# Substitutions in a nanobody designed against a cyanobacterial nucleotidyltransferase domain

The target is a nucleotidyltransferase domain-containing protein from Cyanophyceae, possibly represented here by a single domain. The binding site spans helices, strands and loops, with aromatic and aliphatic side chains bordered by acidic ones. The binder is a 124-residue nanobody.

Target sequence: MLKNIKLPMVEIAQFCQRWNLTEFALFGSVLRDDFCSDSSDIDVMIQFHPDAYAAFKGLDYFGALDQMEAELKSLFARDVDIIVRSSIEKSPNYLRRREILSTAKVIYDSSGSSRSV

Starting nanobody: EVQLVESGGGLVRAGGSLRLSCAASLRTLTDRKIVMGWFRQDPGKEREFVAAIRLRGYNTSYPDSVKGRFTISKDNARNAVYLQMNNLKPEDTAVYYCAVGRHLGSDTGRVDYWGQGTQVTVSS

In silico complex, binder last:
């Protein structure tokens, strides 16, 4: 359970199913005491299923990310920044990569559905 | 208008490494959705997508032909991107072009700005 926001778990699961995601995780200030309820963005890490291209409905990769951020902005009523797990895993920014991957809290997982927070 | 300045091209032996750089000029790219990247071209062929990164965030895209060998990175303070090319092969020989757009993938029609190109030559 996150103290900083109420998670719309049904809508998050529906979002993940529409975009064929295998993972949805939170990271950054939303997990910490320095989160500003009036102004902070929500940082989200996702992972696509290998067959997710069909869910893009003709959008290219970055166009799909833009649409996903717009949908999550509507859902959370604030800006949402998405990173993709496979992209951060390949990032040469070692300290940022380690920080994100070690602190992210998975809240949706296609193998086990929602996880307890 | 954005001006793109590439550097770092040259001649290397197969199996070697090379690092390309591209810096954007004074007209700062402030749109959250701007993507910078690289294309390459053999004479007489169309430009081929090589790598792209969203300047805001860490999201990257690569074709299979370079996955695991090439890494794109960025320096947002300088509006610059870098292409680290490892384990180079003769088929990587091409002119490499820096590019800016919102939808940099395989579609060159969506590129807003091109660099002038830098030659990479990989000898066997």
């Amino acid at each position: 359970m996150l103290k900083n926001i109420k998670l719309p778990m049904v809508e998050i699961a529906q979002f993940c199913q529409r975009w064929n995601l295998t993972e949805f995780a939170l990271f950054g200030s939303v997990l910490r005491d320095d989160f500003c309820s009036d102004s902070s963005d929500i940082d989200v890490m996702i992972q696509f299923h290998p067959d997710a291209y069909a869910a893009f409905k003709g959008l290219d990769y970055f166009g799909a990310l833009d649409q996903m951020e717009a949908e999550l902005k509507s859902l959370f009523a604030r800006d949402v920044d998405i990173i993709v797990r496979s992209s951060i895993e390949k990032s040469p920014n070692y300290l940022r990569r380690r920080e994100i991957l070690s602190t992210a809290k998975v809240i949706y997982d296609s193998s086990g559905s929602s996880r307890s927070v | 208008e954005v001006q793109l300045v590439e550097s770092g091209g040259g001649l290397v032996r197969a199996g070697g490494s090379l690092r390309l750089s591209c810096a954007a000029s004074l007209r700062t790219l402030t749109d959250r959705k701007i993507v910078m990247g690289w294309f390459r071209q053999d004479p007489g062929k169309e430009r081929e997508f090589v790598a792209a990164i969203r300047l805001r965030g860490y999201n990257t895209s690569y074709p299979d032909s370079v996955k695991g060998r090439f890494t794109i990175s960025k320096d947002n303070a300088r509006n610059a991107v870098y292409l680290q090319m490892n384990n180079l092969k003769p088929e990587d020989t091409a002119v490499y072009y820096c590019a800016v757009g919102r939808h940099l993938g395989s579609d060159t029609g969506r590129v807003d700005y091109w660099g002038q190109g830098t030659q990479v030559t990989v000898s066997s």

Residues are numbered sequentially along each chain, without an antibody numbering scheme. Nothing is assayed: all structures and effects on binding are computed predictions.

The starting interface lies mostly in CDR2, which covers target Phe62 and Leu65 and hydrogen-bonds to the neighboring backbone. Each round is compared with the template, the best design so far. Substitutions are always in the binder, and target residues are marked as such.

## Round 1: Arg56Ser + Tyr58Trp + Asn59Asp

Predicted binding is weaker, and no reliable pose emerges. In the template, these CDR2 residues supply salt bridges to target Asp41 and Asp81 (Arg56), packing against target Ile88 and Arg96 (Tyr58), and backbone hydrogen bonds to target Ile82 and Val84 (Asn59). Serine cannot form salt bridges, which may contribute.

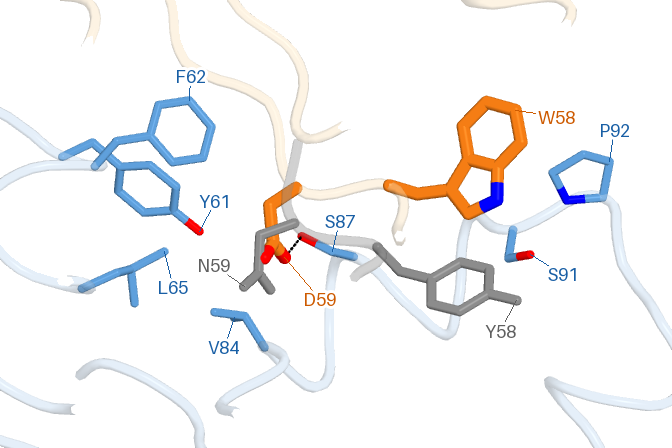
Asn59Asp and Tyr58Trp near target Phe62, Val84 and Ser87, with old side chains gray, new ones orange and target residues blue. Dashes in these pictures mark polar contacts in a single prediction; the text goes by what most predictions agree on, which may be fewer bonds.

## Round 2: Tyr58Trp + Asn59Asp + Ser106Glu + Arg110Asn

Predicted binding is much weaker, with the pose again uncertain. Ser106 and Arg110 in CDR3 have no steady target contacts to lose. Suspicion falls on the CDR2 pair shared with round 1, although the added negative charge may also suit this acidic site poorly.

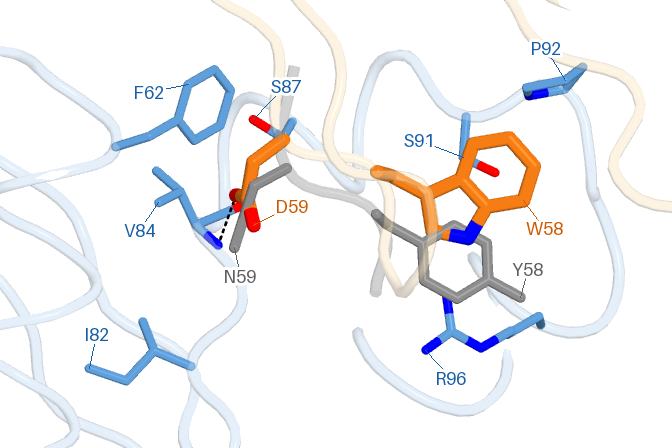
Asn59Asp and Tyr58Trp with target Ile82, Val84 and Arg96.

## Round 3: Ile53Leu + Arg56Phe + Tyr58Ser + Ser61Glu

This CDR2 variant has weaker predicted binding and cannot be placed reliably. It gives up Arg56's charge and Tyr58's ring, and puts a carboxylate where Ser61 meets target Tyr61 and Phe62. Any of these could matter; Ile53 only grazes the target.

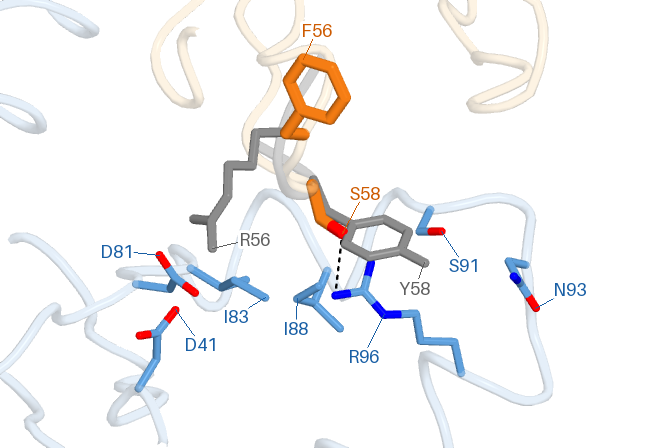
Tyr58Ser and Arg56Phe with target Asp41, Asp81 and Ile88.

## Round 4: Arg32Lys

Predicted binding is essentially unchanged, and the template stays. Arg32 in CDR1 forms a salt bridge with target Asp81, whereas lysine merely brushes target Asp79. That bridge appears dispensable in this template.

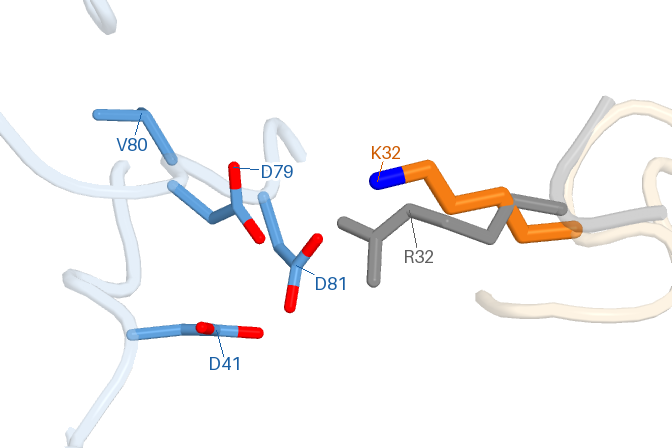
Arg32Lys with target Asp79 and Asp81.

## Round 5: Ser61Thr

Predicted binding is stronger, and this variant becomes the template. Like serine, threonine rests against target Tyr61 and Phe62, and its extra methyl group plausibly fits those rings more closely. Binder Thr60 gains a backbone hydrogen bond to target Tyr61, while Arg54 loses one to the target Phe62 backbone. That exchange also occurs in round 4, so it is unlikely to explain the gain.

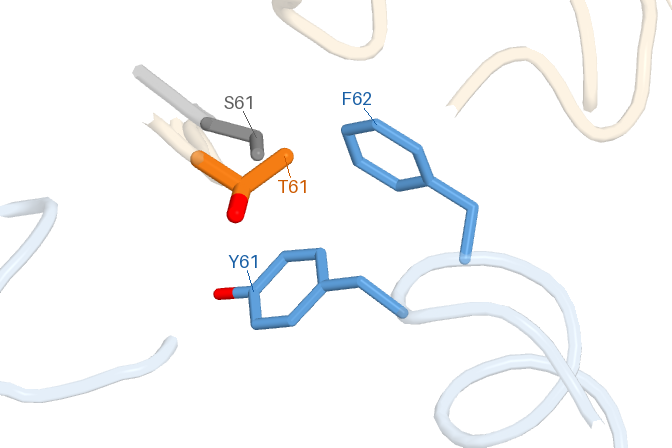
Ser61Thr beside target Tyr61 and Phe62.

## Round 6: Val35Glu + Tyr58Gly + Asn59Leu + Gly105Lys

The combination makes predicted binding much weaker and leaves no dependable pose. Glutamate brings charge to where Val35 in CDR1 meets target Phe62, glycine removes Tyr58's packing surface, and leucine cannot make Asn59's side-chain hydrogen bonds. Gly105 in CDR3 has little contact to lose.

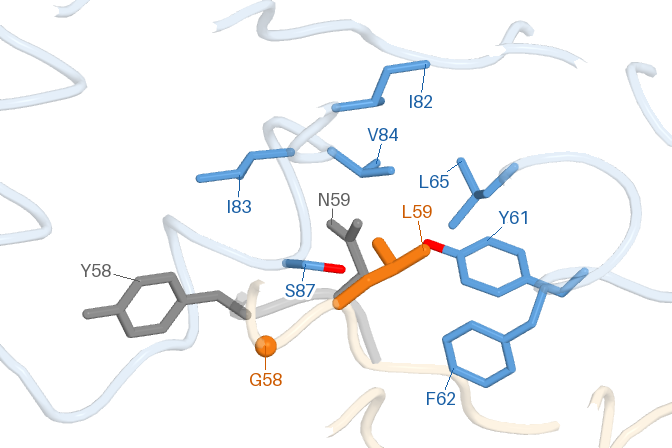
Asn59Leu and Tyr58Gly, overlaid on the template's pose, with target Leu65, Ile82 and Val84.

## Round 7: Leu29Phe + Asn59Asp + Gly101Phe + His103Arg

Predicted binding is stronger, and all four substitutions enter the template. The pose shifts: Asp59 hydrogen-bonds to target Tyr61 and Ser87 in place of asparagine's backbone partners. Phe101 in CDR3 reaches target Leu59, as does framework Phe49, while Phe29 and Arg103 make no steady contact.

Binder Lys33 and Arg54 leave target Asp66, and Tyr58 loses a hydrogen bond to target Asn93. The new hydrophobic packing may outweigh these losses, but no substitution can be credited alone.

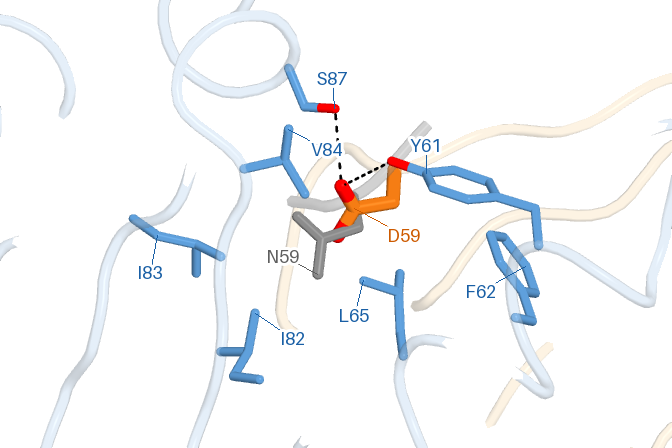
Asn59Asp with target Tyr61, Val84 and Ser87.

## Round 8: Arg32Lys + Asp59Asn + Thr61Ser + Phe101Gly

Predicted binding becomes much weaker. The pose shifts and several original contacts return, including Asn59's backbone hydrogen bonds. Positions 49 and 101 lose target Leu59, and Ser61 retains only target Phe62. Salt bridges gained by Lys32 and Arg54 do not compensate, suggesting that the packing matters more.

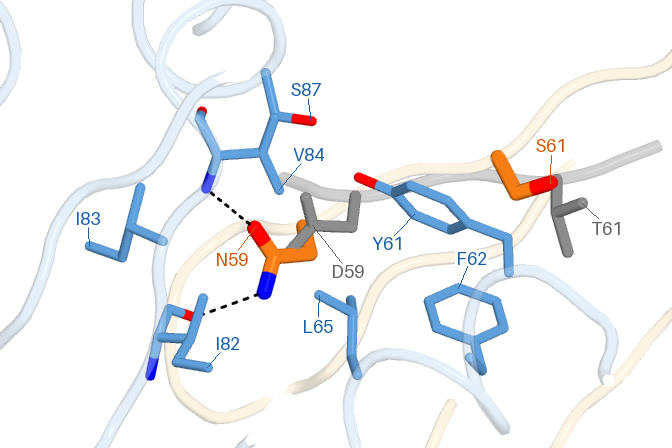
Asp59Asn and Thr61Ser with target Tyr61, Phe62 and Ile82.

## Round 9: Arg32Asn + Arg56Pro + Asp59Gly

Much weaker binding is predicted. Pro56 loses arginine's salt bridges to target Glu69 and Asp81, and Gly59 has no side chain to hydrogen-bond with target Tyr61 and Ser87. These losses probably dominate, since Arg32 only grazes the target in this template.

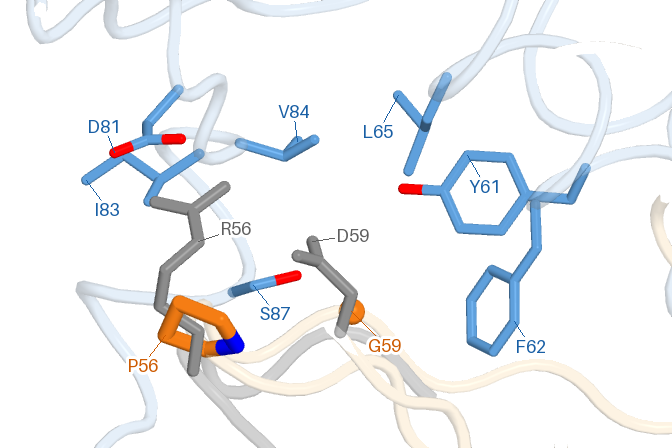
Asp59Gly and Arg56Pro with target Tyr61, Asp81 and Ser87.

## Round 10: Arg56Lys + Tyr58Leu + Thr60Ala

Here predicted binding is weaker. Lys56 keeps the positive charge but holds no steady contact, perhaps because it lacks arginine's reach and branched hydrogen-bonding head. Leu58 lies against target Ser87 and Ser91, where tyrosine meets target Ser91 and Pro92. Position 60 remains marginal.

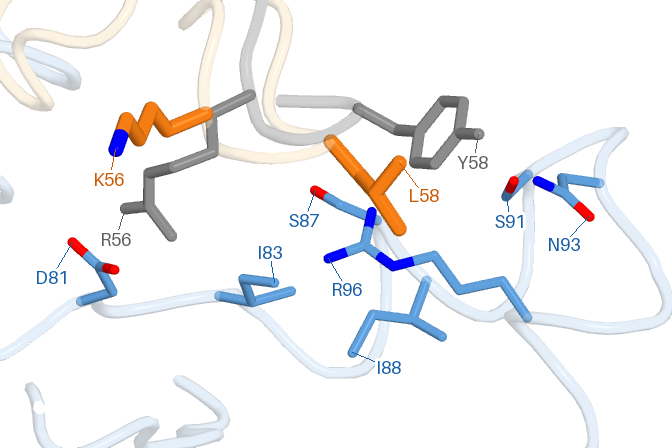
Tyr58Leu and Arg56Lys with target Asp81, Ser87 and Ser91.

## Round 11: Ala52Val + Tyr58Ser + Asp59Pro + Thr60Ser

Predicted binding is much weaker, and the pose is unresolved. Valine may crowd target Phe62, which Ala52 already touches. Ser58 lacks the aromatic ring, and Pro59 removes a hydrogen-bonding side chain while constraining CDR2. Their contributions cannot be separated.

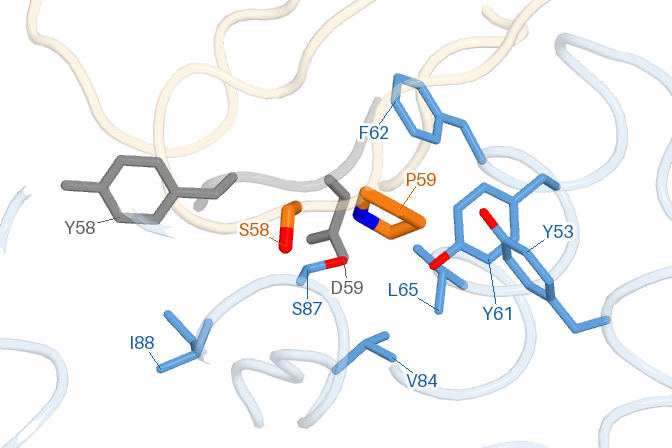
Asp59Pro and Tyr58Ser, overlaid on the template's pose, with target Tyr61, Ser87 and Ile88.

## Round 12: Arg54Tyr + Tyr58Glu + Asp59Gly

These substitutions give much weaker predicted binding and no trustworthy pose. Arg54 lies across target Phe62 and Leu65 and pairs with target Glu69; tyrosine might supply the packing, but not the charge. Tyr58's ring and Asp59's carboxylate also disappear.

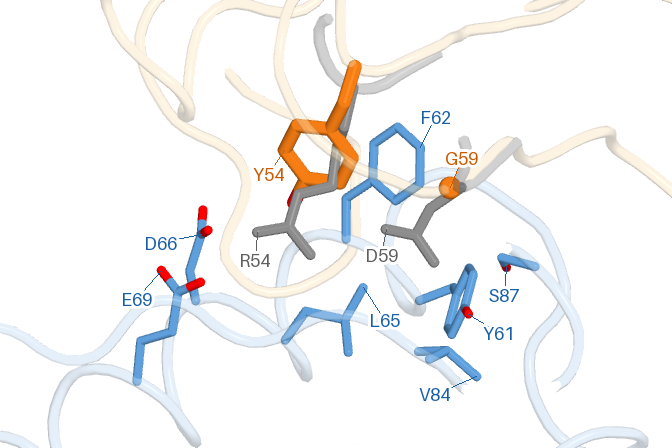
Asp59Gly and Arg54Tyr, overlaid on the template's pose, with target Phe62, Leu65 and Glu69.

## Round 13: Tyr58Phe + Asp59Asn + Thr61Ile

Binding is predicted to be weaker. Phe58 moves to target Ile88 and Arg96, and Asn59 returns to the backbone of target Ile82 and Val84. Ile61 loses threonine's hydrogen bond to the target Gly58 backbone, and both it and Phe49 lose target Leu59. As in round 8, regained salt bridges do not compensate.

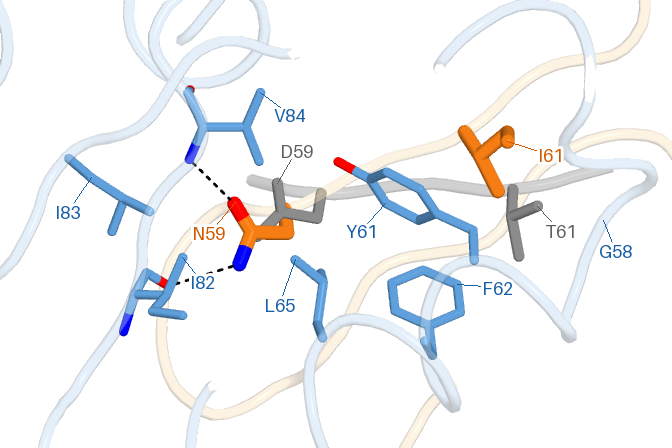
Asp59Asn and Thr61Ile with target Gly58, Ile82 and Val84.

## Round 14: Asp31Gly + Asp59Glu + Thr108Val

Predicted binding is stronger, and the three substitutions are carried forward. The longer Glu59 trades aspartate's hydrogen bonds for one to the target Val84 backbone, and extends its packing from target Phe62 and Leu65 to target Tyr61, Ile83, Val84 and Ser87. Val108 in CDR3 adds nonpolar contact with target Leu59, while position 31 stays clear of the target. Broader packing is a plausible cause, though no substitution is tested alone.

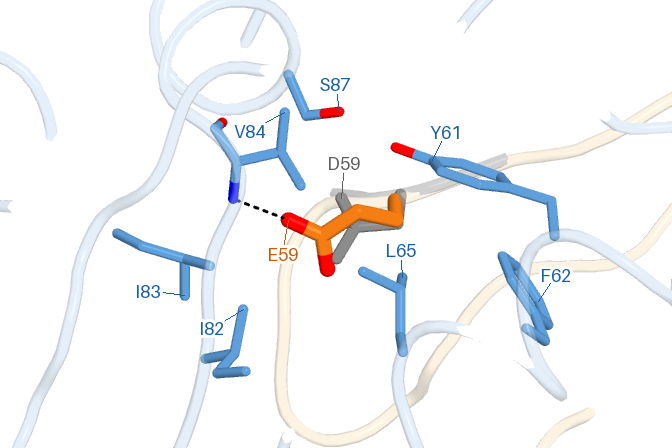
Asp59Glu with target Tyr61, Ile83 and Val84.

## Round 15: Tyr58Arg + Glu59Leu + Thr60Leu + Arg103Ser

The variant has much weaker predicted binding and no settled pose. Arg58 puts charge where tyrosine lies against target Ile83, Ile88 and Ile100, and leucine cannot reproduce Glu59's hydrogen bond. These seem likelier causes than the substitutions at positions 60 and 103, which have little or no target contact.

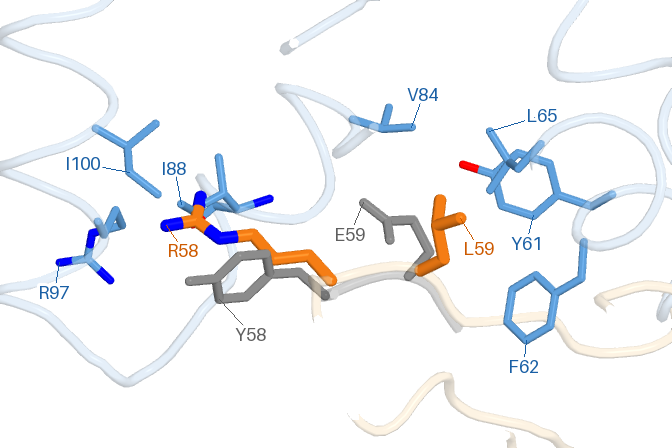
Glu59Leu and Tyr58Arg, overlaid on the template's pose, with target Val84, Ile88 and Ile100.

## The resulting design

The best design comes from round 14 and carries Leu29Phe + Asp31Gly + Asn59Glu + Ser61Thr + Gly101Phe + His103Arg + Thr108Val. Its predicted binding is much stronger than the starting nanobody's, and its interface is modelled with confidence.

Final sequence: EVQLVESGGGLVRAGGSLRLSCAASLRTFTGRKIVMGWFRQDPGKEREFVAAIRLRGYETTYPDSVKGRFTISKDNARNAVYLQMNNLKPEDTAVYYCAVFRRLGSDVGRVDYWGQGTQVTVSS

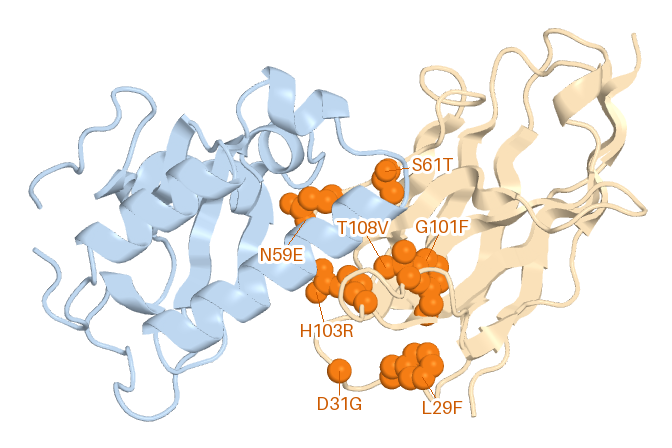
The final complex, with the target pale blue, the binder pale orange and side chains that differ from the start as orange spheres.

## What the predictions favor

The predictions favor a CDR2-led interface with nonpolar cover for target Phe62 (binder Val35, Ala52 and Thr61) and target Leu59 (binder Phe49, Phe101 and Val108). Threonine at binder position 61 is the only gain isolated by a single substitution.

Binder position 59 favors a side chain that both packs and hydrogen-bonds, with glutamate in the best design. Position 58 favors tyrosine against the target's isoleucines: every variant replacing it has weaker predicted binding, although always with other substitutions present. Arginines at 54 and 56 complement target Glu69 and Asp81.

The predictions argue against replacing those arginines, placing glycine, proline or leucine at binder position 59, or giving up packing on target Leu59 for additional salt bridges.